Q: A tryptophan sits on a helix in this site on a CTA2 subfamily 1 protein from Sebaldella. What does a nanobody need in order to fit around it?

The target is: MLENIKSKKITGKKIRTNNNKIDEIISLWKEVPTLGLSGDIYAVYYNYESDFNGDFDFLIGSENSALKDFADIKEGKYMIWTADSQDAVGSAWQKIWNTELDRAYESDFEVYSQDGSIKIFIGIK

The starting nanobody is: QVQLQESGGGLVQAGGSLRLSCAASGSTDSPLSMGWYRQAPGKQREFVAISFMGNTDYAGSVKGRFTISRDNAKNTVYLQMNSLEPEDTAVYYCNVLVNARNYWGQGTQVTVSA

Predicted starting complex, target first:
């Protein structure tokens, strides 16, 4: 699904990583129980060096945390993918990487909602 | 609402074993993660082990001695603790992350005597 998304600031904890360093991504997720997040959980990919093959900043956070790191989700057009469960997030990313998209590489994000939905937002030009 | 039921703590001699259990009830959704943390007297709560989407990770101090496992049909996470040392003495807390909510168990005491 294609939607226009308004800008949003997410506060949380940030690392610099890439798609070949899954252990670093998992390591940040293990900290989440102690971060004091409330409401929907956002996982934000931003400050891309290049494309999905390069380094990026990765932040896990919420809209209203007191944490000091932040990610700005850019206003713009996004292609939206739904994962049916937490187990399907990896396969959803595989589909995204195999889909011809005119990706903006500004901000991409996952939303883990309190209603149980999981969505992946891919910024496009 | 998710409720957590922990069990399996107690007193054990150094070199012994214990198995902790934590059953999550009240939600049909599969947890994003289930894990174990511990807090020794006078110390901050520290990470022990996590099961996250088919991946596991351990604190360095317990790697090779502790094993986390998960029964998704029962929404239950286990911590098998082998070769216990007095330094493992702590209150052990179950943690479950599901539907963007972070749930903690009440804690179970593990005491390892010399």
């Amino acid at each position: 699904m294609l939607e226009n998304i308004k800008s949003k600031k997410i506060t949380g904890k940030k690392i610099r990583t890439n798609n070949n360093k899954i252990d670093e991504i998992i390591s940040l997720w293990k900290e989440v129980p102690t971060l004091g997040l409330s409401g929907d959980i956002y996982a934000v990919y931003y400050n891309y060096e290049s494309d999905f093959n390069g380094d990026f900043d990765f932040l896990i956070g919420s809209e209203n945390s007191a944490l000091k790191d932040f990610a700005d989700i850019k206003e713009g057009k996004y292609m939206i993918w739904t994962a049916d469960s937490q187990d399907a997030v990896g396969s959803a990313w595989q589909k995204i990487w195999n889909t011809e998209l005119d990706r903006a590489y500004e901000s991409d994000f996952e939303v883990y909602s309190q209603d149980g939905s999981i969505k992946i937002f891919i910024g496009i030009k | 609402q998710v409720q957590l039921q922990e069990s399996g703590g107690g007193l054990v001699q150094a070199g012994g074993s214990l198995r902790l259990s934590c059953a999550a009830s009240g939600s049909t959704d599969s947890p994003l993660s289930m894990g174990w943390y511990r807090q020794a007297p006078g110390k901050q709560r520290e990470f022990v082990a996590i099961s996250f989407m088919g991946n596991t990770d351990y604190a360095g101090s317990v790697k090779g001695r502790f094993t986390i496992s998960r029964d998704n049909a029962k929404n239950t996470v286990y911590l098998q603790m082998n070769s216990l040392e007095p330094e493992d003495t702590a209150v052990y807390y179950c943690n479950v992350l599901v539907n963007a909510r972070n749930y903690w168990g009440q804690g179970t005491q593990v005491t390892v005597s010399a």

A: We can follow the changes, each made to the best design so far, the working design. All structures, and all judgements of whether binding rises, falls or holds, are computed rather than measured. Numbering runs sequentially along each chain, not by an antibody scheme.

Q: The nanobody's N95, in CDR3, rests against target P33. Which way does N95R move predicted binding?

A: Sharply downward. No reliable pose emerges, perhaps because arginine is too long for the space beside that helical proline.

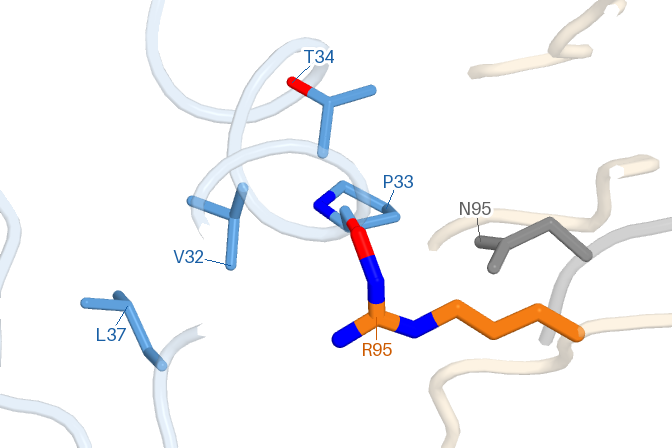
N95R near target V32, P33 and T34, with the old side chain gray, the new one orange and target residues blue. The close-ups each come from a single predicted structure, whose polar contacts are dashed; the text follows the consensus of the predictions, so the two can differ.

Q: N102 in CDR3 also touches target P33 and hydrogen bonds to its backbone. How would you characterise N102S?

A: Improved predicted binding, so it joins the working design. Serine only grazes P33, and the pose shifts. Binder A100 gains target W29 and Y112, and binder F52 gains K30, while binder L32, F47 and M53 lose Y112, K30 and V89 respectively. The smaller residue may let the loop settle better.

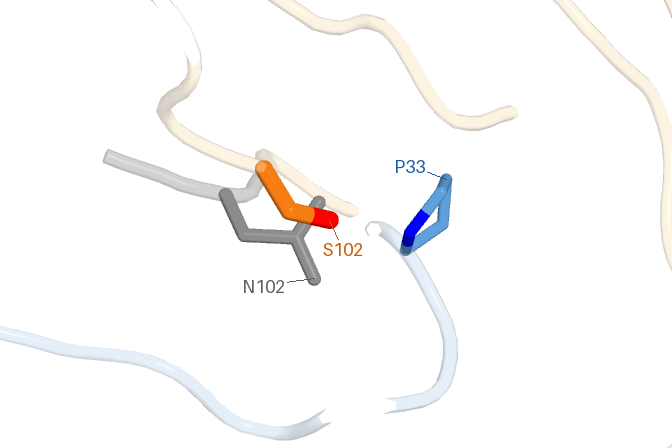
N102S beside target P33.

Q: R101 in CDR3 hydrogen bonds to the backbone of target G39 and S113 and lies against Q114. Gain, loss or no change from R101L?

A: A large predicted loss, with no dependable pose. Leucine's side chain cannot make those bonds, which probably contributes.

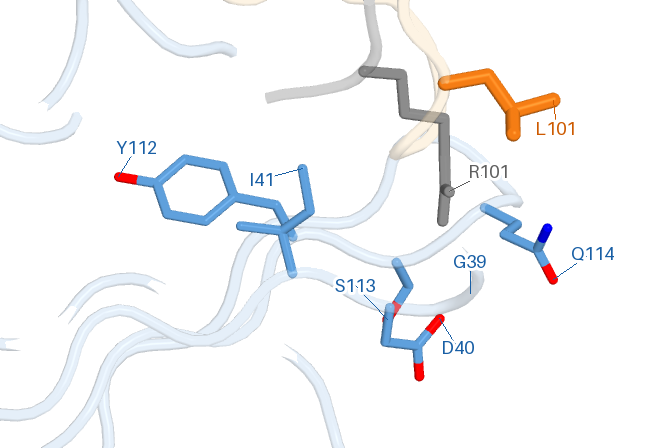
R101L near target G39, S113 and Q114.

Q: N99 in CDR3 contacts I118 on a target strand. What happens to predicted affinity with N99Y?

A: It falls steeply. The nanobody's placement becomes uncertain, possibly because the ring finds no room.

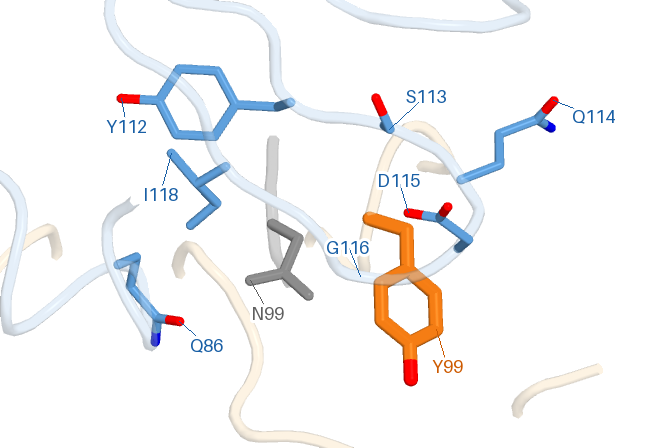
N99Y near target Q86, Y112 and I118.

Q: T56 in CDR2 has no consistent target contact. Would ordering T56A give me a better binder?

A: No, a roughly equivalent one is predicted, and T56 stays. Alanine makes no lasting contact either.

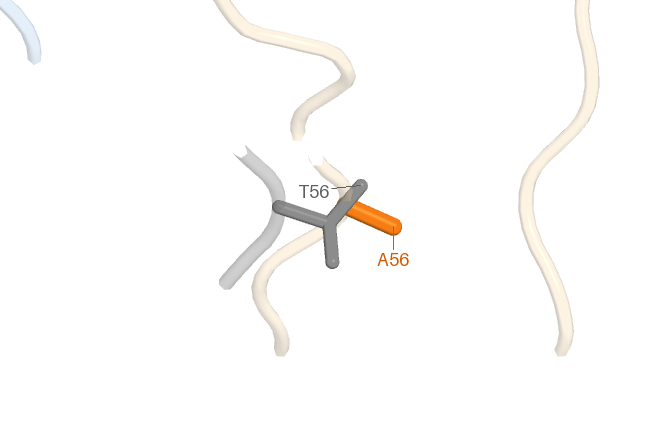
T56A, with no target residue close enough to draw.

Q: A100 in CDR3 nestles against target W29, I41 and Y112. Tighter or looser after A100S?

A: Much looser in the prediction, with no convincing pose. A hydroxyl is probably costly to bury among those hydrophobic side chains.

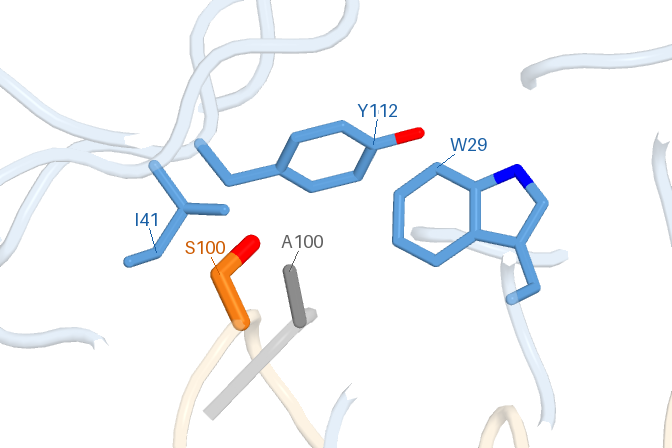
A100S laid onto the earlier pose, with target W29, I41 and Y112.

Q: Back to binder R101, with its bonds to target G39 and S113. In which direction does R101T take binding?

A: Predicted binding deteriorates. Threonine loses those bonds and just brushes target Q114, likely for lack of reach. The pose shifts: binder L32, F47 and M53 pick up contacts, but A100 leaves target W29 and Y112, and binder F52 leaves K30.

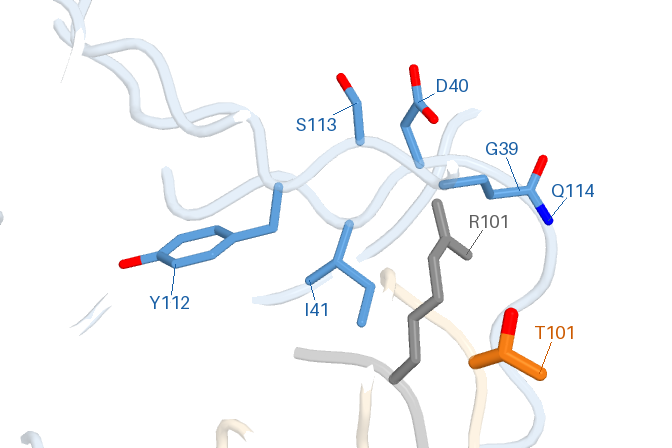
R101T near target G39, S113 and Q114.

Q: L32 in CDR1 leans on target Q86. What is the outcome of L32T?

A: Modelled binding improves, and the change is kept. Threonine holds that contact and adds a hydrogen bond, which plausibly suits glutamine's amide better than leucine does. Binder N55 and L97 also gain contact with target I26 and P33 respectively.

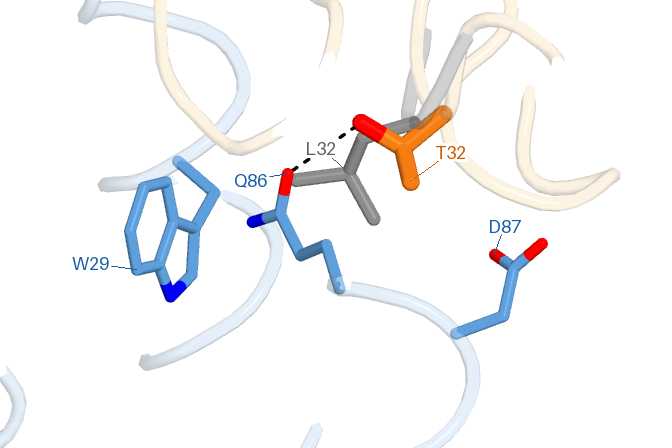
L32T near target W29, Q86 and D87.

Q: Binder N99 now bonds to the backbone of target Q86 while touching I118. Is N99T a gain, a loss or neither?

A: A heavy computed loss, leaving no trustworthy pose. Since tyrosine also fares badly, asparagine's particular shape and amide seem to matter.

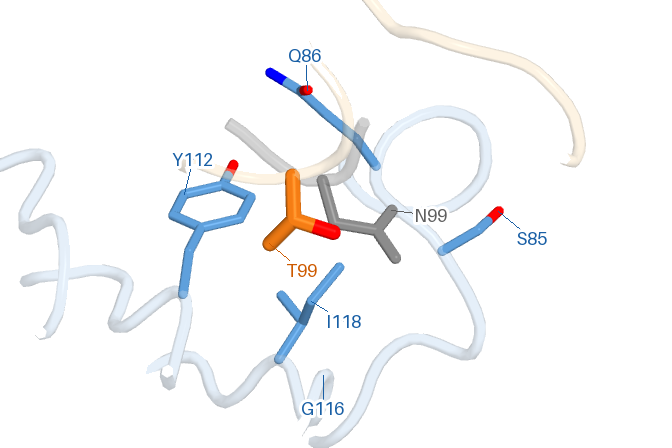
N99T laid onto the earlier pose, with target Q86 and I118.

Q: N55 in CDR2 touches target I26 and bonds to K30, while binder R101 bonds to target G39 and touches Q114. How does predicted affinity respond to N55L with R101H?

A: It holds about steady, and neither is kept. Leucine loses the bond and scarcely reaches I26. Histidine contacts target I41 and Q114 and bonds to the backbone of Y112 and S113. It may stand in for arginine, though the two changes could also offset each other.

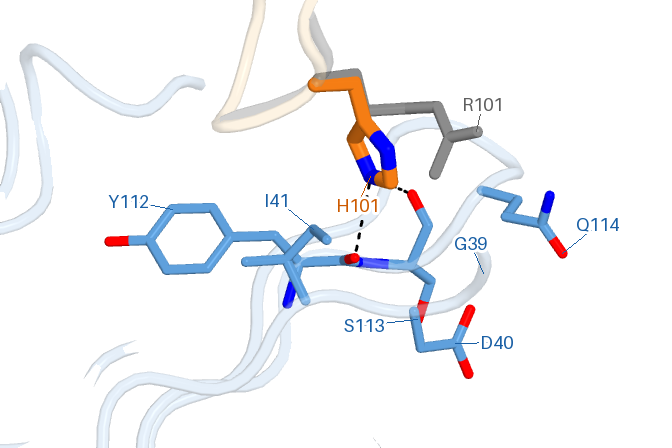
R101H near target I41, Y112, S113 and Q114.

Q: F52 in CDR2 covers target I26, W29 and K30. Binder A100, still in its hydrophobic patch, now bonds through its backbone to target Q86. Would ordering F52Y with A100P get me a better binder?

A: No, a far worse one is expected, with no secure pose. Proline lacks a backbone NH and could distort the loop, but the tyrosine may share the blame.

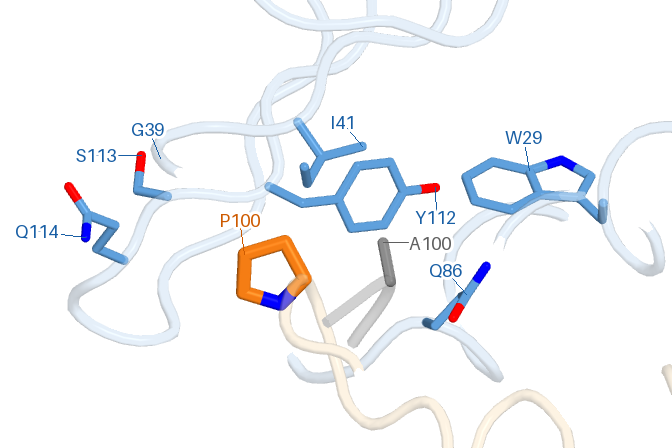
A100P laid onto the earlier pose, with target W29, I41, Q86 and Y112.

Q: Binder N95 meets target P33, and binder N99 meets Q86 and I118. Tighter or looser with N95E and N99T together?

A: Far looser, as modelled, and in a different pose. Glutamate skims target K30, while threonine contacts I41 and Y112 and bonds to Q86. N99T is already damaging alone, so the part played by N95E is unclear.

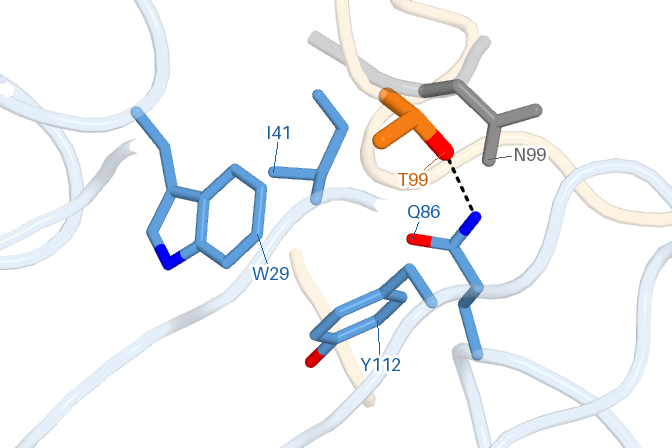
N99T with the old binder laid onto the new pose, near target I41, Q86 and Y112.

Q: D57 in CDR2 lies against target K30, and binder N95 against P33. Which way does binding go with D57K plus N95F?

A: Steeply downward in the prediction, with the pose unresolved. Lysine may repel K30 and phenylalanine may crowd P33, but this trial cannot separate them.

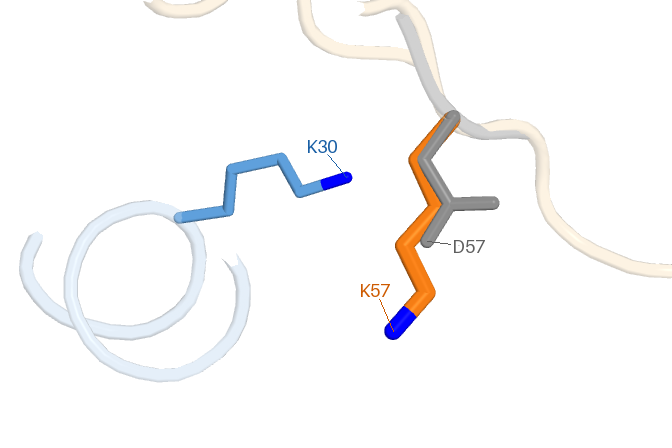
D57K laid onto the earlier pose, beside target K30.

Q: Binder A100 still contacts target W29, I41, Y112 and Q86. How would you describe A100N?

A: Severely impaired predicted binding, without a credible pose. As with serine, a larger and more polar group seems unwelcome here.

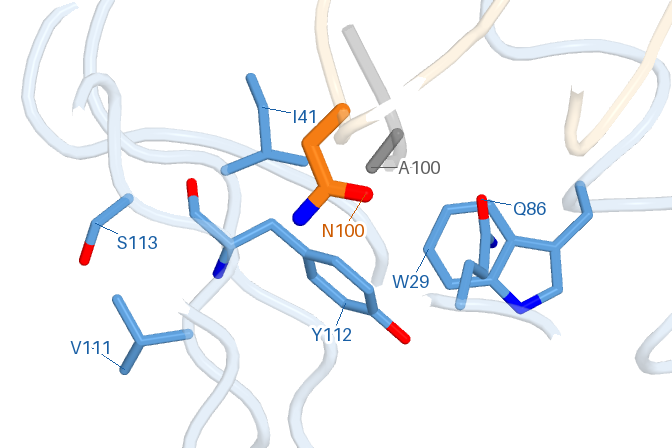
A100N laid onto the earlier pose, with target W29, I41 and Y112.

Q: Binder N55 touches target I26 and bonds to K30. Gain, loss or no change from N55Y?

A: A predicted loss. Tyrosine keeps I26 but drops the bond to K30, which suggests that pairing with the lysine is worth more than added bulk.

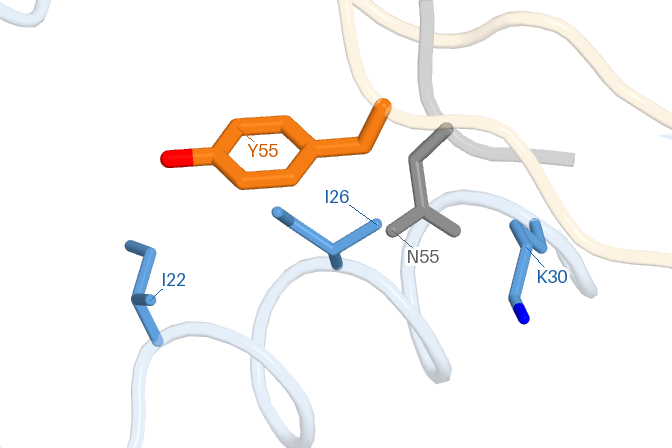
N55Y near target I22, I26 and K30.

Q: M53 in CDR2 hardly reaches target D87, and binder N55 has those same contacts. What do M53Q and N55D together do to predicted affinity?

A: It rises, and both enter the working design. Glutamine hydrogen bonds to target D87, as binder T32 now does too. Aspartate gives up I26 but forms a salt bridge with K30. Each looks like a better match for a charged neighbour, though neither can be credited alone.

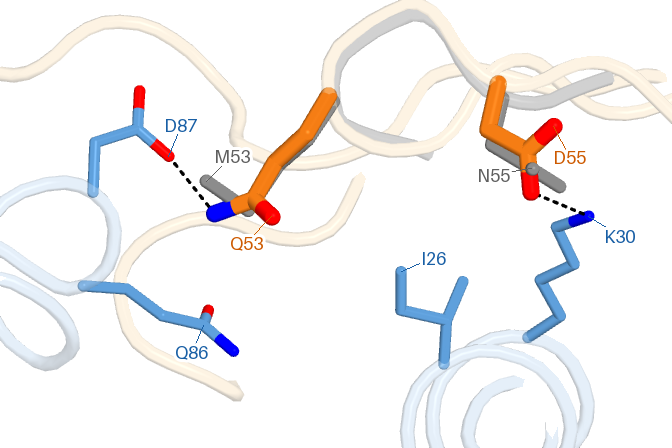
M53Q and N55D near target I26, K30, Q86 and D87.

Q: Binder R101 now bonds to the backbone of target G39, Y112 and S113 and touches Q114. Would ordering R101S give me something better?

A: No, a much worse binder is predicted, and it cannot be placed reliably. Serine is probably too short to reach those backbone groups.

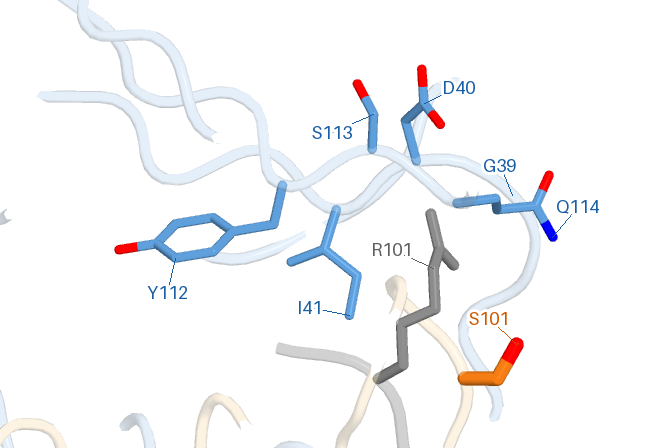
R101S near target G39, Y112, S113 and Q114.

Q: Which design comes out best overall?

A: The one carrying N102S, L32T, M53Q and N55D. It is predicted to bind far better than the start, with a confidently modelled interface.

Its sequence is: QVQLQESGGGLVQAGGSLRLSCAASGSTDSPTSMGWYRQAPGKQREFVAISFQGDTDYAGSVKGRFTISRDNAKNTVYLQMNSLEPEDTAVYYCNVLVNARSYWGQGTQVTVSA

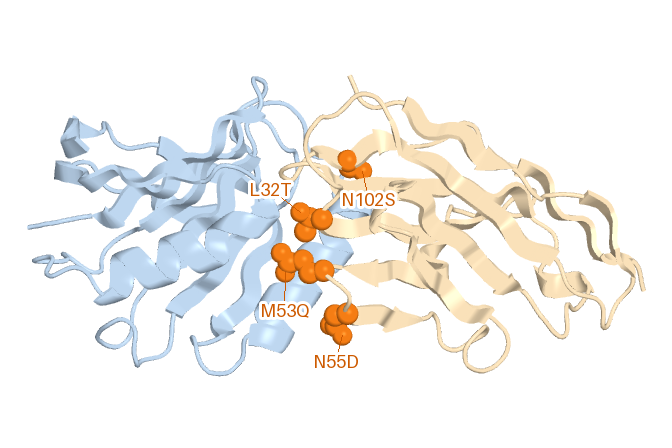
The final complex, with the target pale blue, the binder pale orange and side chains that differ from the start as orange spheres.

Q: So what does this target want from a binder?

A: In CDR3, the predictions favor a small, nonpolar residue at 100 against target W29, I41 and Y112, and asparagine at 99 between target Q86 and I118. Position 101 appears to need a hydrogen bond donor that reaches the target backbone near S113, meaning arginine or possibly histidine. Beside target P33, they favor keeping asparagine at 95 and using serine at 102.

Around that core, the best design retains F52 over the target's W29 helix and offers polar partners: threonine at 32 for target Q86 and D87 and, supported only as a pair, glutamine at 53 for D87 with aspartate at 55 for K30.

The predictions argue against polar residues at 100, tyrosine or threonine at 99, leucine or short side chains at 101, arginine at 95 and tyrosine at 55. Less certainly, they also discourage proline at 100 and positive charge facing target K30.